The target is a GerMN domain-containing protein from Kutzneria albida DSM 43870.

Target sequence: MAEPIPCEQTREVTVEVGVYDPVRGLARTWPQDYSLSFDVTPHGDVVIRGDKAGLRGLATQLLALAESDVPPRFHFRIDDFMLELDRGSMPVRIEQRD

Starting minibinder: MKIFLIIDRGIPYLLAAKSKKEAEKTFKKLDPDAEFEAREINRDEAVKVVKENPGIYLIYKDEGQIQISILKGLNR

Predicted structure:
């Protein structure tokens, strides 16, 4: 009798995402208290660092960008200049390409 | 890029733009009936505005696309 393959556990996560608007685009809502940054290591790896709120915030924006009502080639630009990322973070451009 | 404060009917907004004229043009596109004047502020002033106004909109254009962020507070 073959031993059972260990079962992979999953959980469902529910988030509210922004809704695309033709004039305003897709607004990004961030929580009151979070940390989020993007860096490139000396080896050329991209490192995304954040506390749990920052990581959830980023995931929420990615899910919003993936919704079917978002038009092709719409993108986010996220940087520390407009206070969305920790100071010193690299700016990030995230594109939906369909 | 510069940061501008716009107060429209008592509600503050932050905008990033190369100039006052560009900031005002971008805001007018979002609210054509608004009457306002943009005031350039530095980053420390912008941080204070966000802390005092949870839920403030941060607005700018990147490669022709309007970018809007809503900050419920500022932790840094």
């Amino acid at each position: 009798m073959a031993e059972p393959i260990p079962c992979e556990q999953t959980r469902e996560v529910t988030v509210e995402v922004g809704v695309y608007d033709p004039v305003r685009g897709l607004a990004r809502t961030w929580p009151q208290d979070y940390s989020l940054s993007f860096d490139v290591t000396p080896h050329g790896d991209v490192v995304i660092r954040g506390d749990k709120a920052g990581l959830r915030g980023l995931a929420t924006q990615l899910l919003a960008l993936a919704e079917s009502d978002v038009p092709p080639r719409f993108h986010f630009r996220i940087d520390d200049f407009m206070l969305e990322l920790d100071r010193g973070s690299m700016p990030v451009r995230i594109e939906q390409r369909d | 890029m510069k940061i501008f404060l716009i107060i429209d009917r008592g509600i503050p907004y932050l905008l990033a733009a190369k100039s006052k004229k560009e900031a005002e043009k971008t805001f007018k596109k979002l609210d054509p009936d608004a009457e306002f004047e943009a005031r350039e502020i530095n980053r420390d002033e912008a941080v204070k505005v966000v802390k005092e106004n949870p839920g403030i909109y941060l607005i700018y254009k990147d490669e022709g696309q309007i970018q809007i962020s809503i900050l419920k507070g500022l932790n840094r």

All structures here are modeled, so every effect on binding is a prediction rather than a measurement.

What happens with lysine in place of the binder's Ile70, phenylalanine in place of Leu74 and asparagine in place of Arg76? Ile70 pairs with the target's backbone at Arg28 and Trp30, Leu74 touches target Leu83, and Arg76 bonds to target Tyr34, Leu83 and Asp86.

The variant is predicted to weaken binding relative to its parent, the best design so far. Lys70 keeps the pairing, but Phe74 and Asn76 only graze the target, so the loss probably arises in the binder's tail.

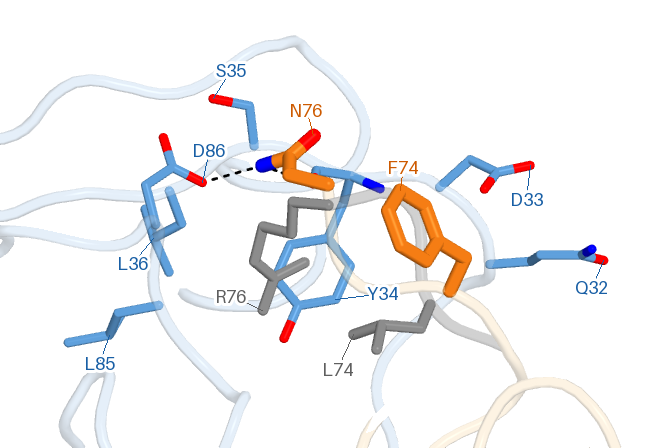
Asparagine in place of Arg76 and phenylalanine in place of Leu74, with old side chains gray, new ones orange, and target residues including Asp33, Tyr34 and Asp86 blue. In every panel, a dashed line is a polar contact in that particular model; the description keeps to bonds found in a majority of the models.

How does the binder fare with alanine in place of Leu15, arginine in place of Gln65 and glycine in place of Leu74? Leu15 has no lasting target contact, Leu74 meets target Leu83, and Gln65, on the fourth strand, hydrogen-bonds to the backbone of target Arg73 and His75.

Predicted binding is about the same, and the parent stays. Arg65 loses those bonds but rests against target Phe74, while Gly74 gains a backbone bond to target Gln32. Losses and gains may cancel.

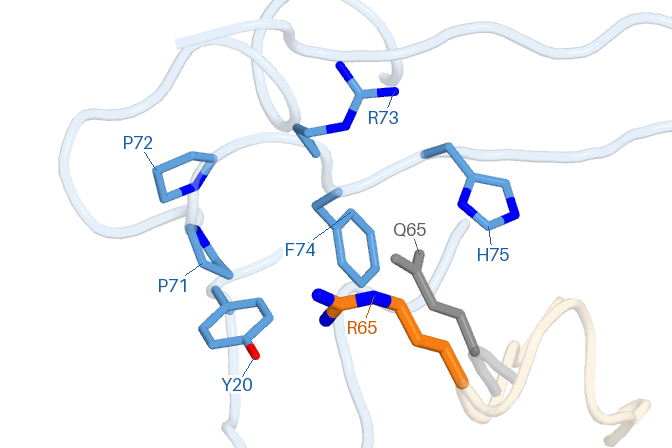
Arginine in place of Gln65, near target Arg73, Phe74 and His75.

What about lysine in place of Gln65, changing only that partner of target Arg73, Phe74 and His75?

This is a predicted loss. Lys65 finds no stable contact, and binder Gln67 loses its bond to the backbone of target Arg77. Glutamine's amide, which both donates and accepts hydrogen bonds, seems better suited to this strand.

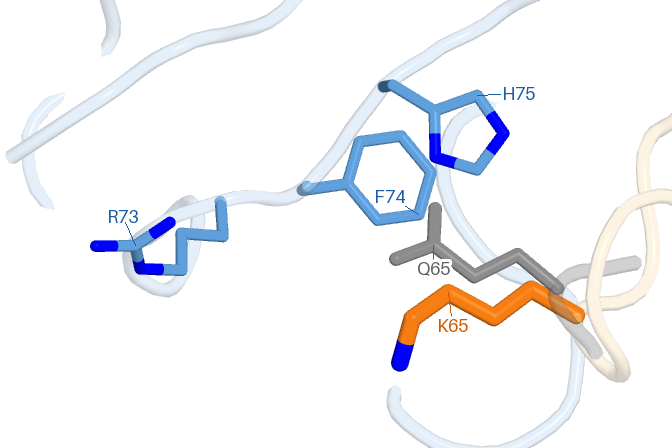
Lysine in place of Gln65, beside target Arg73, Phe74 and His75.

What follows from tyrosine in place of Met1, phenylalanine in place of Leu58 and histidine in place of Ile70? On the target, the old side chains touch Phe81, the Met82 and Leu83 pair, and Thr29, respectively.

The prediction is level with the parent, which is kept. Tyr1 and Phe58 both reach target Phe81, and His70 hydrogen-bonds to target Thr29. Binder Ile3 and Ala16 lose nonpolar contacts, however, suggesting that packing is merely redistributed.

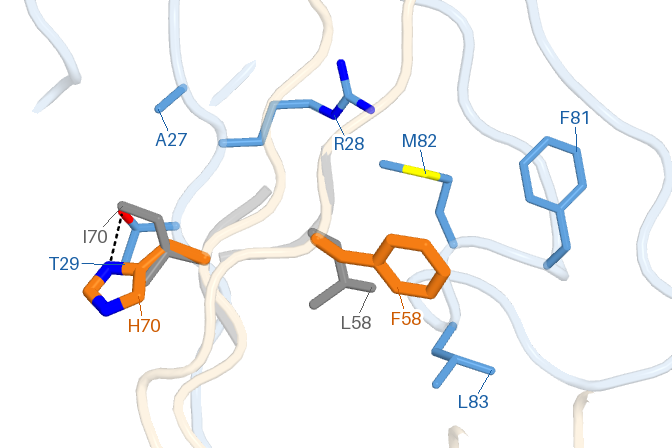
Histidine in place of Ile70 and phenylalanine in place of Leu58, with target Thr29, Phe81, Met82 and Leu83.

Binder Leu71 lies against target Trp30. What does histidine in place of Leu71 do?

It makes little predicted difference and is not kept. His71 contacts target Leu83 and Glu84 instead, perhaps offsetting the hydrogen bonds that binder Ser69 loses to target Arg28 and Glu84.

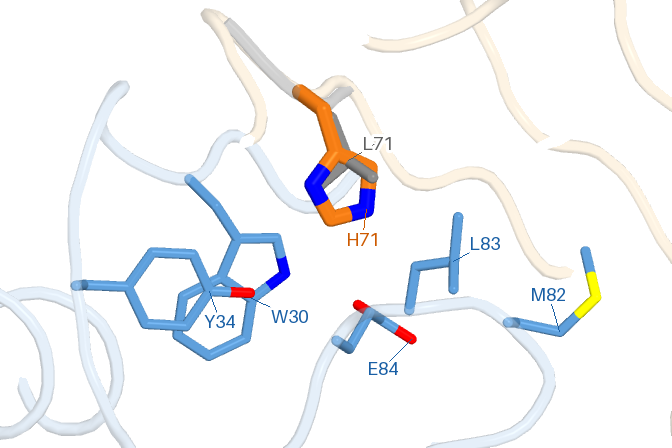
Histidine in place of Leu71, among target Trp30, Leu83 and Glu84.

What if a ring faces target Arg73 and His75, with tyrosine in place of their hydrogen-bonding partner Gln65?

The variant comes out behind in the prediction. Tyr65 still touches target Phe74 and His75 but forms no hydrogen bonds to them, and binder Gln67 loses contact with target Phe76 and Arg77. Packing alone apparently cannot replace the amide.

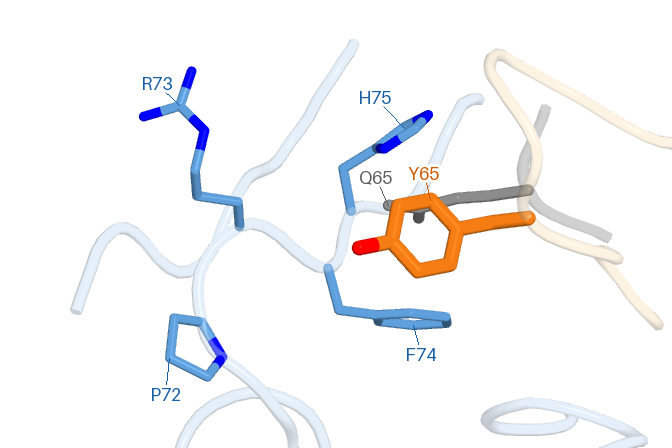
Tyrosine in place of Gln65, near target Arg73, Phe74 and His75.

How does tyrosine in place of Gln67 compare? This fourth-strand glutamine touches target Phe76 and hydrogen-bonds to target Arg28 and the backbone of His75 and Arg77.

The swap is predicted to weaken binding greatly. Tyr67 holds on to His75 and Phe76 but not Arg28 or Arg77, and binder Gln65 loses its bonds to the target backbone. The bulky ring probably disrupts a network linking two target strands.

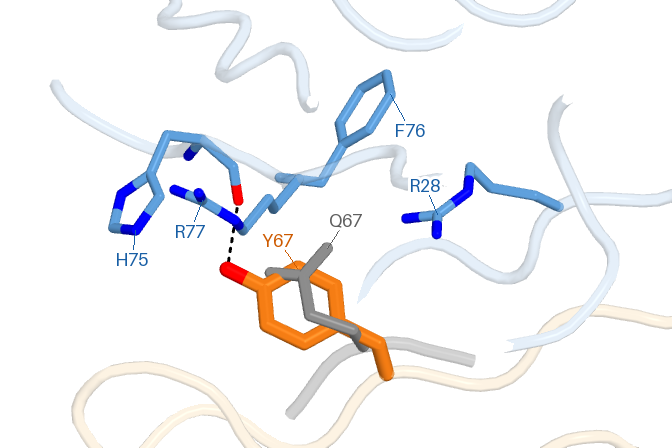
Tyrosine in place of Gln67, with target Arg28, His75, Phe76 and Arg77.

Does lysine in place of Arg76 matter? The binder's terminal arginine bonds to target Tyr34 and Leu83 and forms a salt bridge with Asp86.

Predicted binding hardly moves, so the parent remains. Lys76 merely leans on Asp86, while binder Tyr60 gains a bond to target Glu84. Arginine's particular bonds appear dispensable, at least when the positive charge stays.

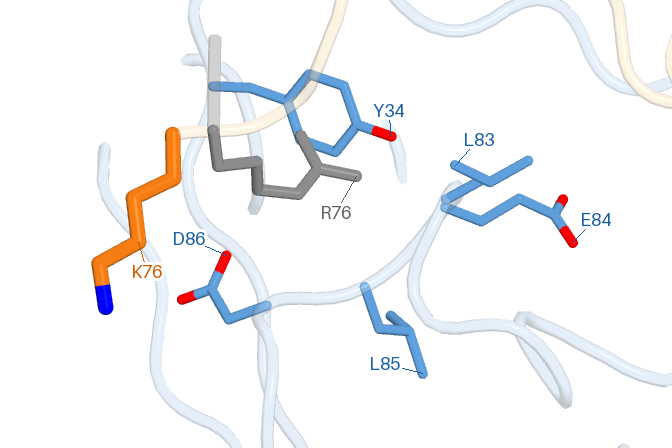
Lysine in place of Arg76, near target Tyr34, Leu83 and Asp86.

And lysine in place of Tyr57, a third-strand residue that only brushes target Arg24?

The prediction is essentially unchanged, and the swap is dropped. Lys57 makes no persistent contact, as might be expected at the margin of the interface.

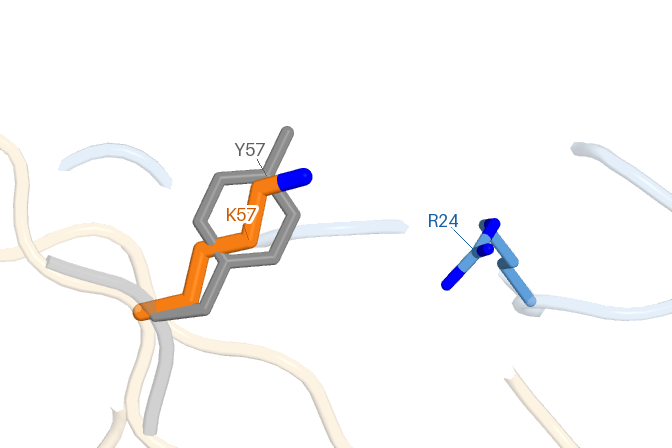
Lysine in place of Tyr57, with target Arg24.

What comes of glutamate in place of both Asp62 and Gln65, plus lysine in place of Arg76? Asp62 bonds to target His75 and forms salt bridges with Arg77 and Arg93. Gln65 holds the target backbone nearby, and Arg76 pairs with target Asp86.

Together they give a predicted loss. Lys76 keeps its salt bridge, but Glu62 loses the His75 bonds and Arg77 bridge, and Glu65 disengages. The glutamates are the likelier cause, though this variant cannot separate them.

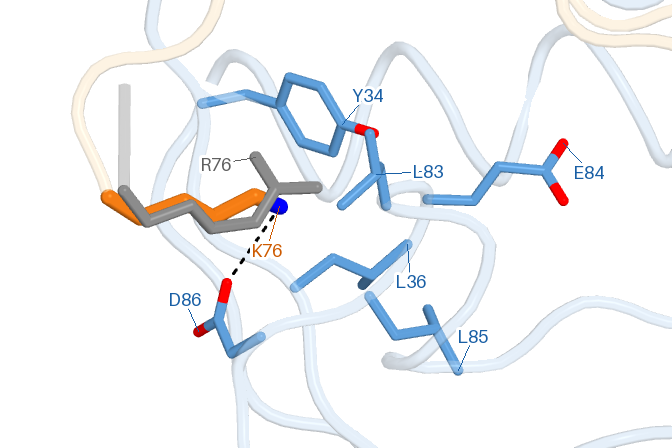
Lysine in place of Arg76, beside target Tyr34, Leu85 and Asp86.

What does glutamate in place of Asp62 do alone, at that junction with target His75, Arg77 and Arg93?

It is predicted to weaken binding. Glu62 touches His75 and Arg77 without hydrogen bonds or salt bridges, and binder Gln65 loses part of its hold. Since the charge is unchanged, the extra length is probably at fault.

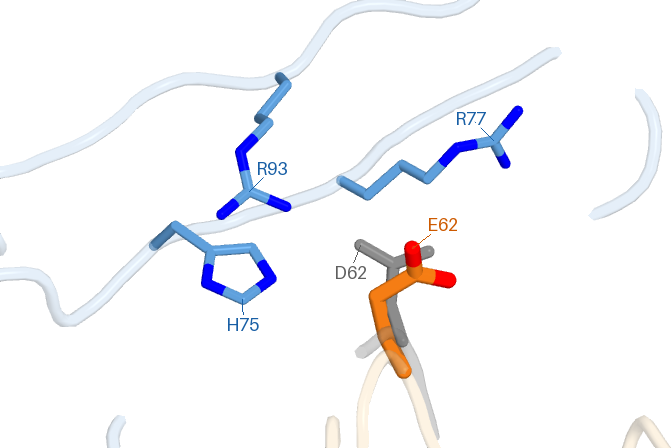
Glutamate in place of Asp62, with target His75, Arg77 and Arg93.

Binder Lys2, on the first strand, just skims target Phe81. What is the effect of arginine in place of Lys2?

The variant ties with the parent in the prediction and is set aside. Arg2 is equally peripheral, so exchanging one positive side chain for another likely alters little.

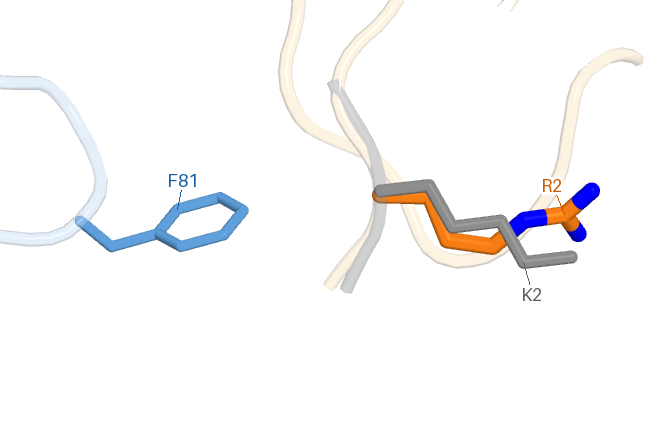
Arginine in place of Lys2, near target Phe81.

What about methionine in place of Ala16, tyrosine in place of Asp62 and valine in place of Asn75? Ala16 touches target Phe81 and Met82, Asp62 bridges target Arg77 and Arg93, and Asn75 bonds to target Asp33.

This combination comes out behind in the prediction. Met16 keeps the same partners, but Tyr62 loses the salt bridges and hydrogen bonds, and Val75 lets go of Asp33. Lost polar contacts plausibly explain it, with no single swap isolated.

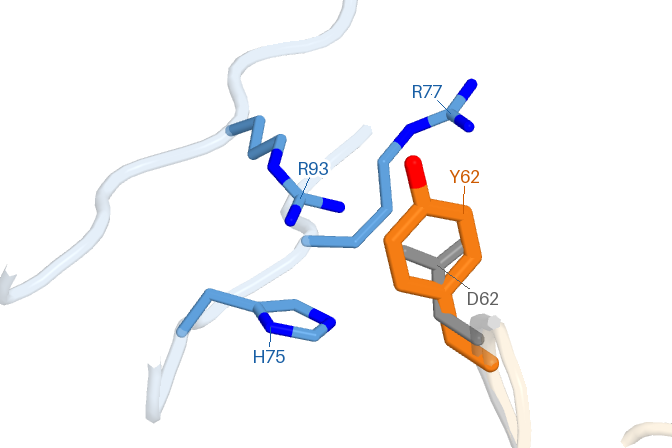
Tyrosine in place of Asp62, beside target His75, Arg77 and Arg93.

How does phenylalanine in place of Leu58 fare by itself, where the third strand meets target Met82 and Leu83?

Predicted binding holds steady, and the parent stands. The ring adds contact with target Phe81, but binder Ile3 loses Phe81, Ala16 loses Met82 and Tyr60 loses its bond to target Arg28. The trade seems even.

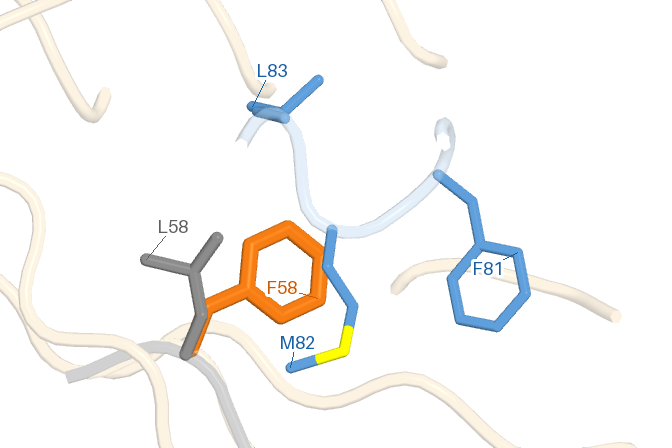
Phenylalanine in place of Leu58, with target Phe81, Met82 and Leu83.

What does threonine in place of Gly73 bring to a tail position that scarcely reaches target Gln32?

Neither gain nor loss is predicted, so glycine stays. Thr73 sits against Gln32 and bonds to target Asp33, while binder Gln65 loses its bond to target Arg73, possibly canceling any benefit.

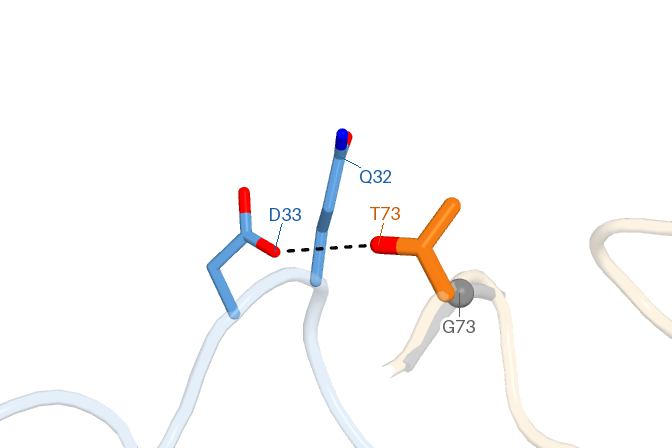
Threonine in place of Gly73, near target Gln32 and Asp33.

What results from methionine in place of Leu30, histidine in place of Arg43 and phenylalanine in place of Leu58? Leu30 touches target Arg24, and Leu58 touches target Met82 and Leu83. Arg43, on the second helix, bonds to target Asp80's backbone but lies near the like-charged target Arg87.

The variant is predicted to strengthen binding and becomes the parent. Met30 and Phe58 keep those partners, while His43 lies against target Phe81 and bonds to its backbone. Relief of charge repulsion may contribute, as Phe58 alone is neutral, but no swap can be credited individually.

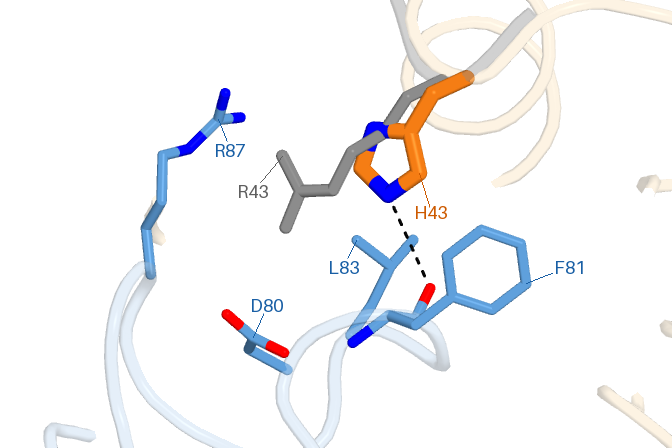
Histidine in place of Arg43, with target Asp80, Phe81, Leu83 and Arg87.

In this parent, Ala16 on the second strand touches target Phe81. What does lysine in place of Ala16 change?

Predicted binding is much the same, and alanine is retained. Lys16 reaches target Phe81 and Met82 and forms a salt bridge with Asp79. The contacts do not explain why no gain follows.

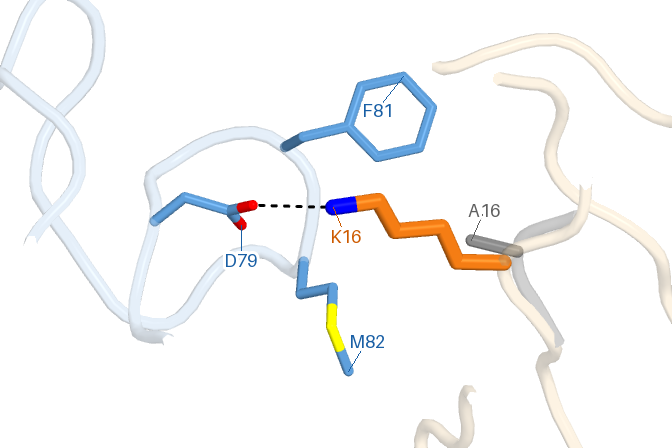
Lysine in place of Ala16, near target Asp79, Phe81 and Met82.

What happens with arginine in place of Tyr60, a third-strand residue now resting against target Arg77 and Met82?

The swap is a predicted gain and is carried forward. Arg60 keeps both contacts and adds a salt bridge to target Asp79, while binder Asp62 shifts its bridge from target Arg93 to Arg77. These pairings probably outweigh the repulsion between Arg60 and Arg77.

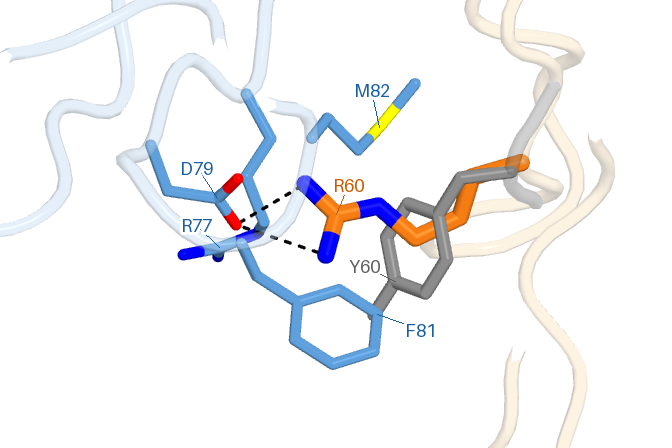
Arginine in place of Tyr60, with target Arg77, Asp79 and Met82.

The best design overall carries Met30, His43, Phe58 and Arg60. It comes out far ahead of the start in the prediction, with a confidently modeled interface.

Final sequence: MKIFLIIDRGIPYLLAAKSKKEAEKTFKKMDPDAEFEAREINHDEAVKVVKENPGIYFIRKDEGQIQISILKGLNR

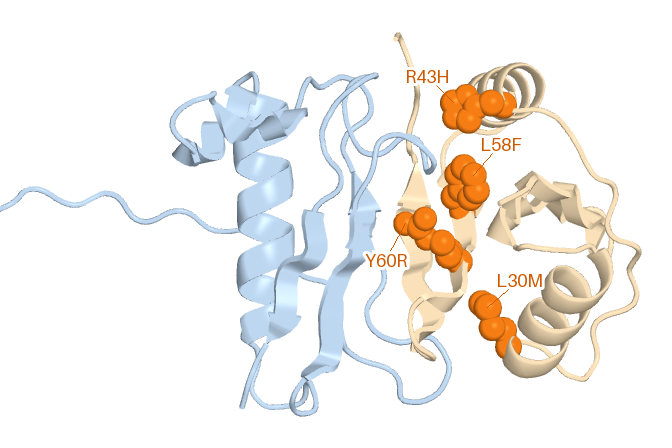
The whole final complex, with the target pale blue, the binder pale orange and side chains that differ from the start as orange spheres.

The predictions favor a binder whose fourth strand pairs, through the backbone at positions 68 and 70, with target Arg28 and Trp30. Alongside it, they favor precisely sized polar side chains facing the target strand from Arg73 to Arg77: aspartate at 62 and glutamine at 65 and 67. The target's Phe81, Met82 and Leu83 are covered by nonpolar binder residues at 1, 3, 16, 47 and 58, though extra bulk at 58 alone brings no predicted gain. Around that patch, the predictions favor arginine at 60, within reach of target Asp79, and histidine at 43 in combination with Met30 and Phe58.

The binder's tail tolerates some change, including lysine at 76, but losing its contacts at 74 and 76 together accompanies a predicted loss. The swaps the predictions most clearly argue against are a longer side chain at 62, lysine or tyrosine at 65 and, above all, tyrosine at 67.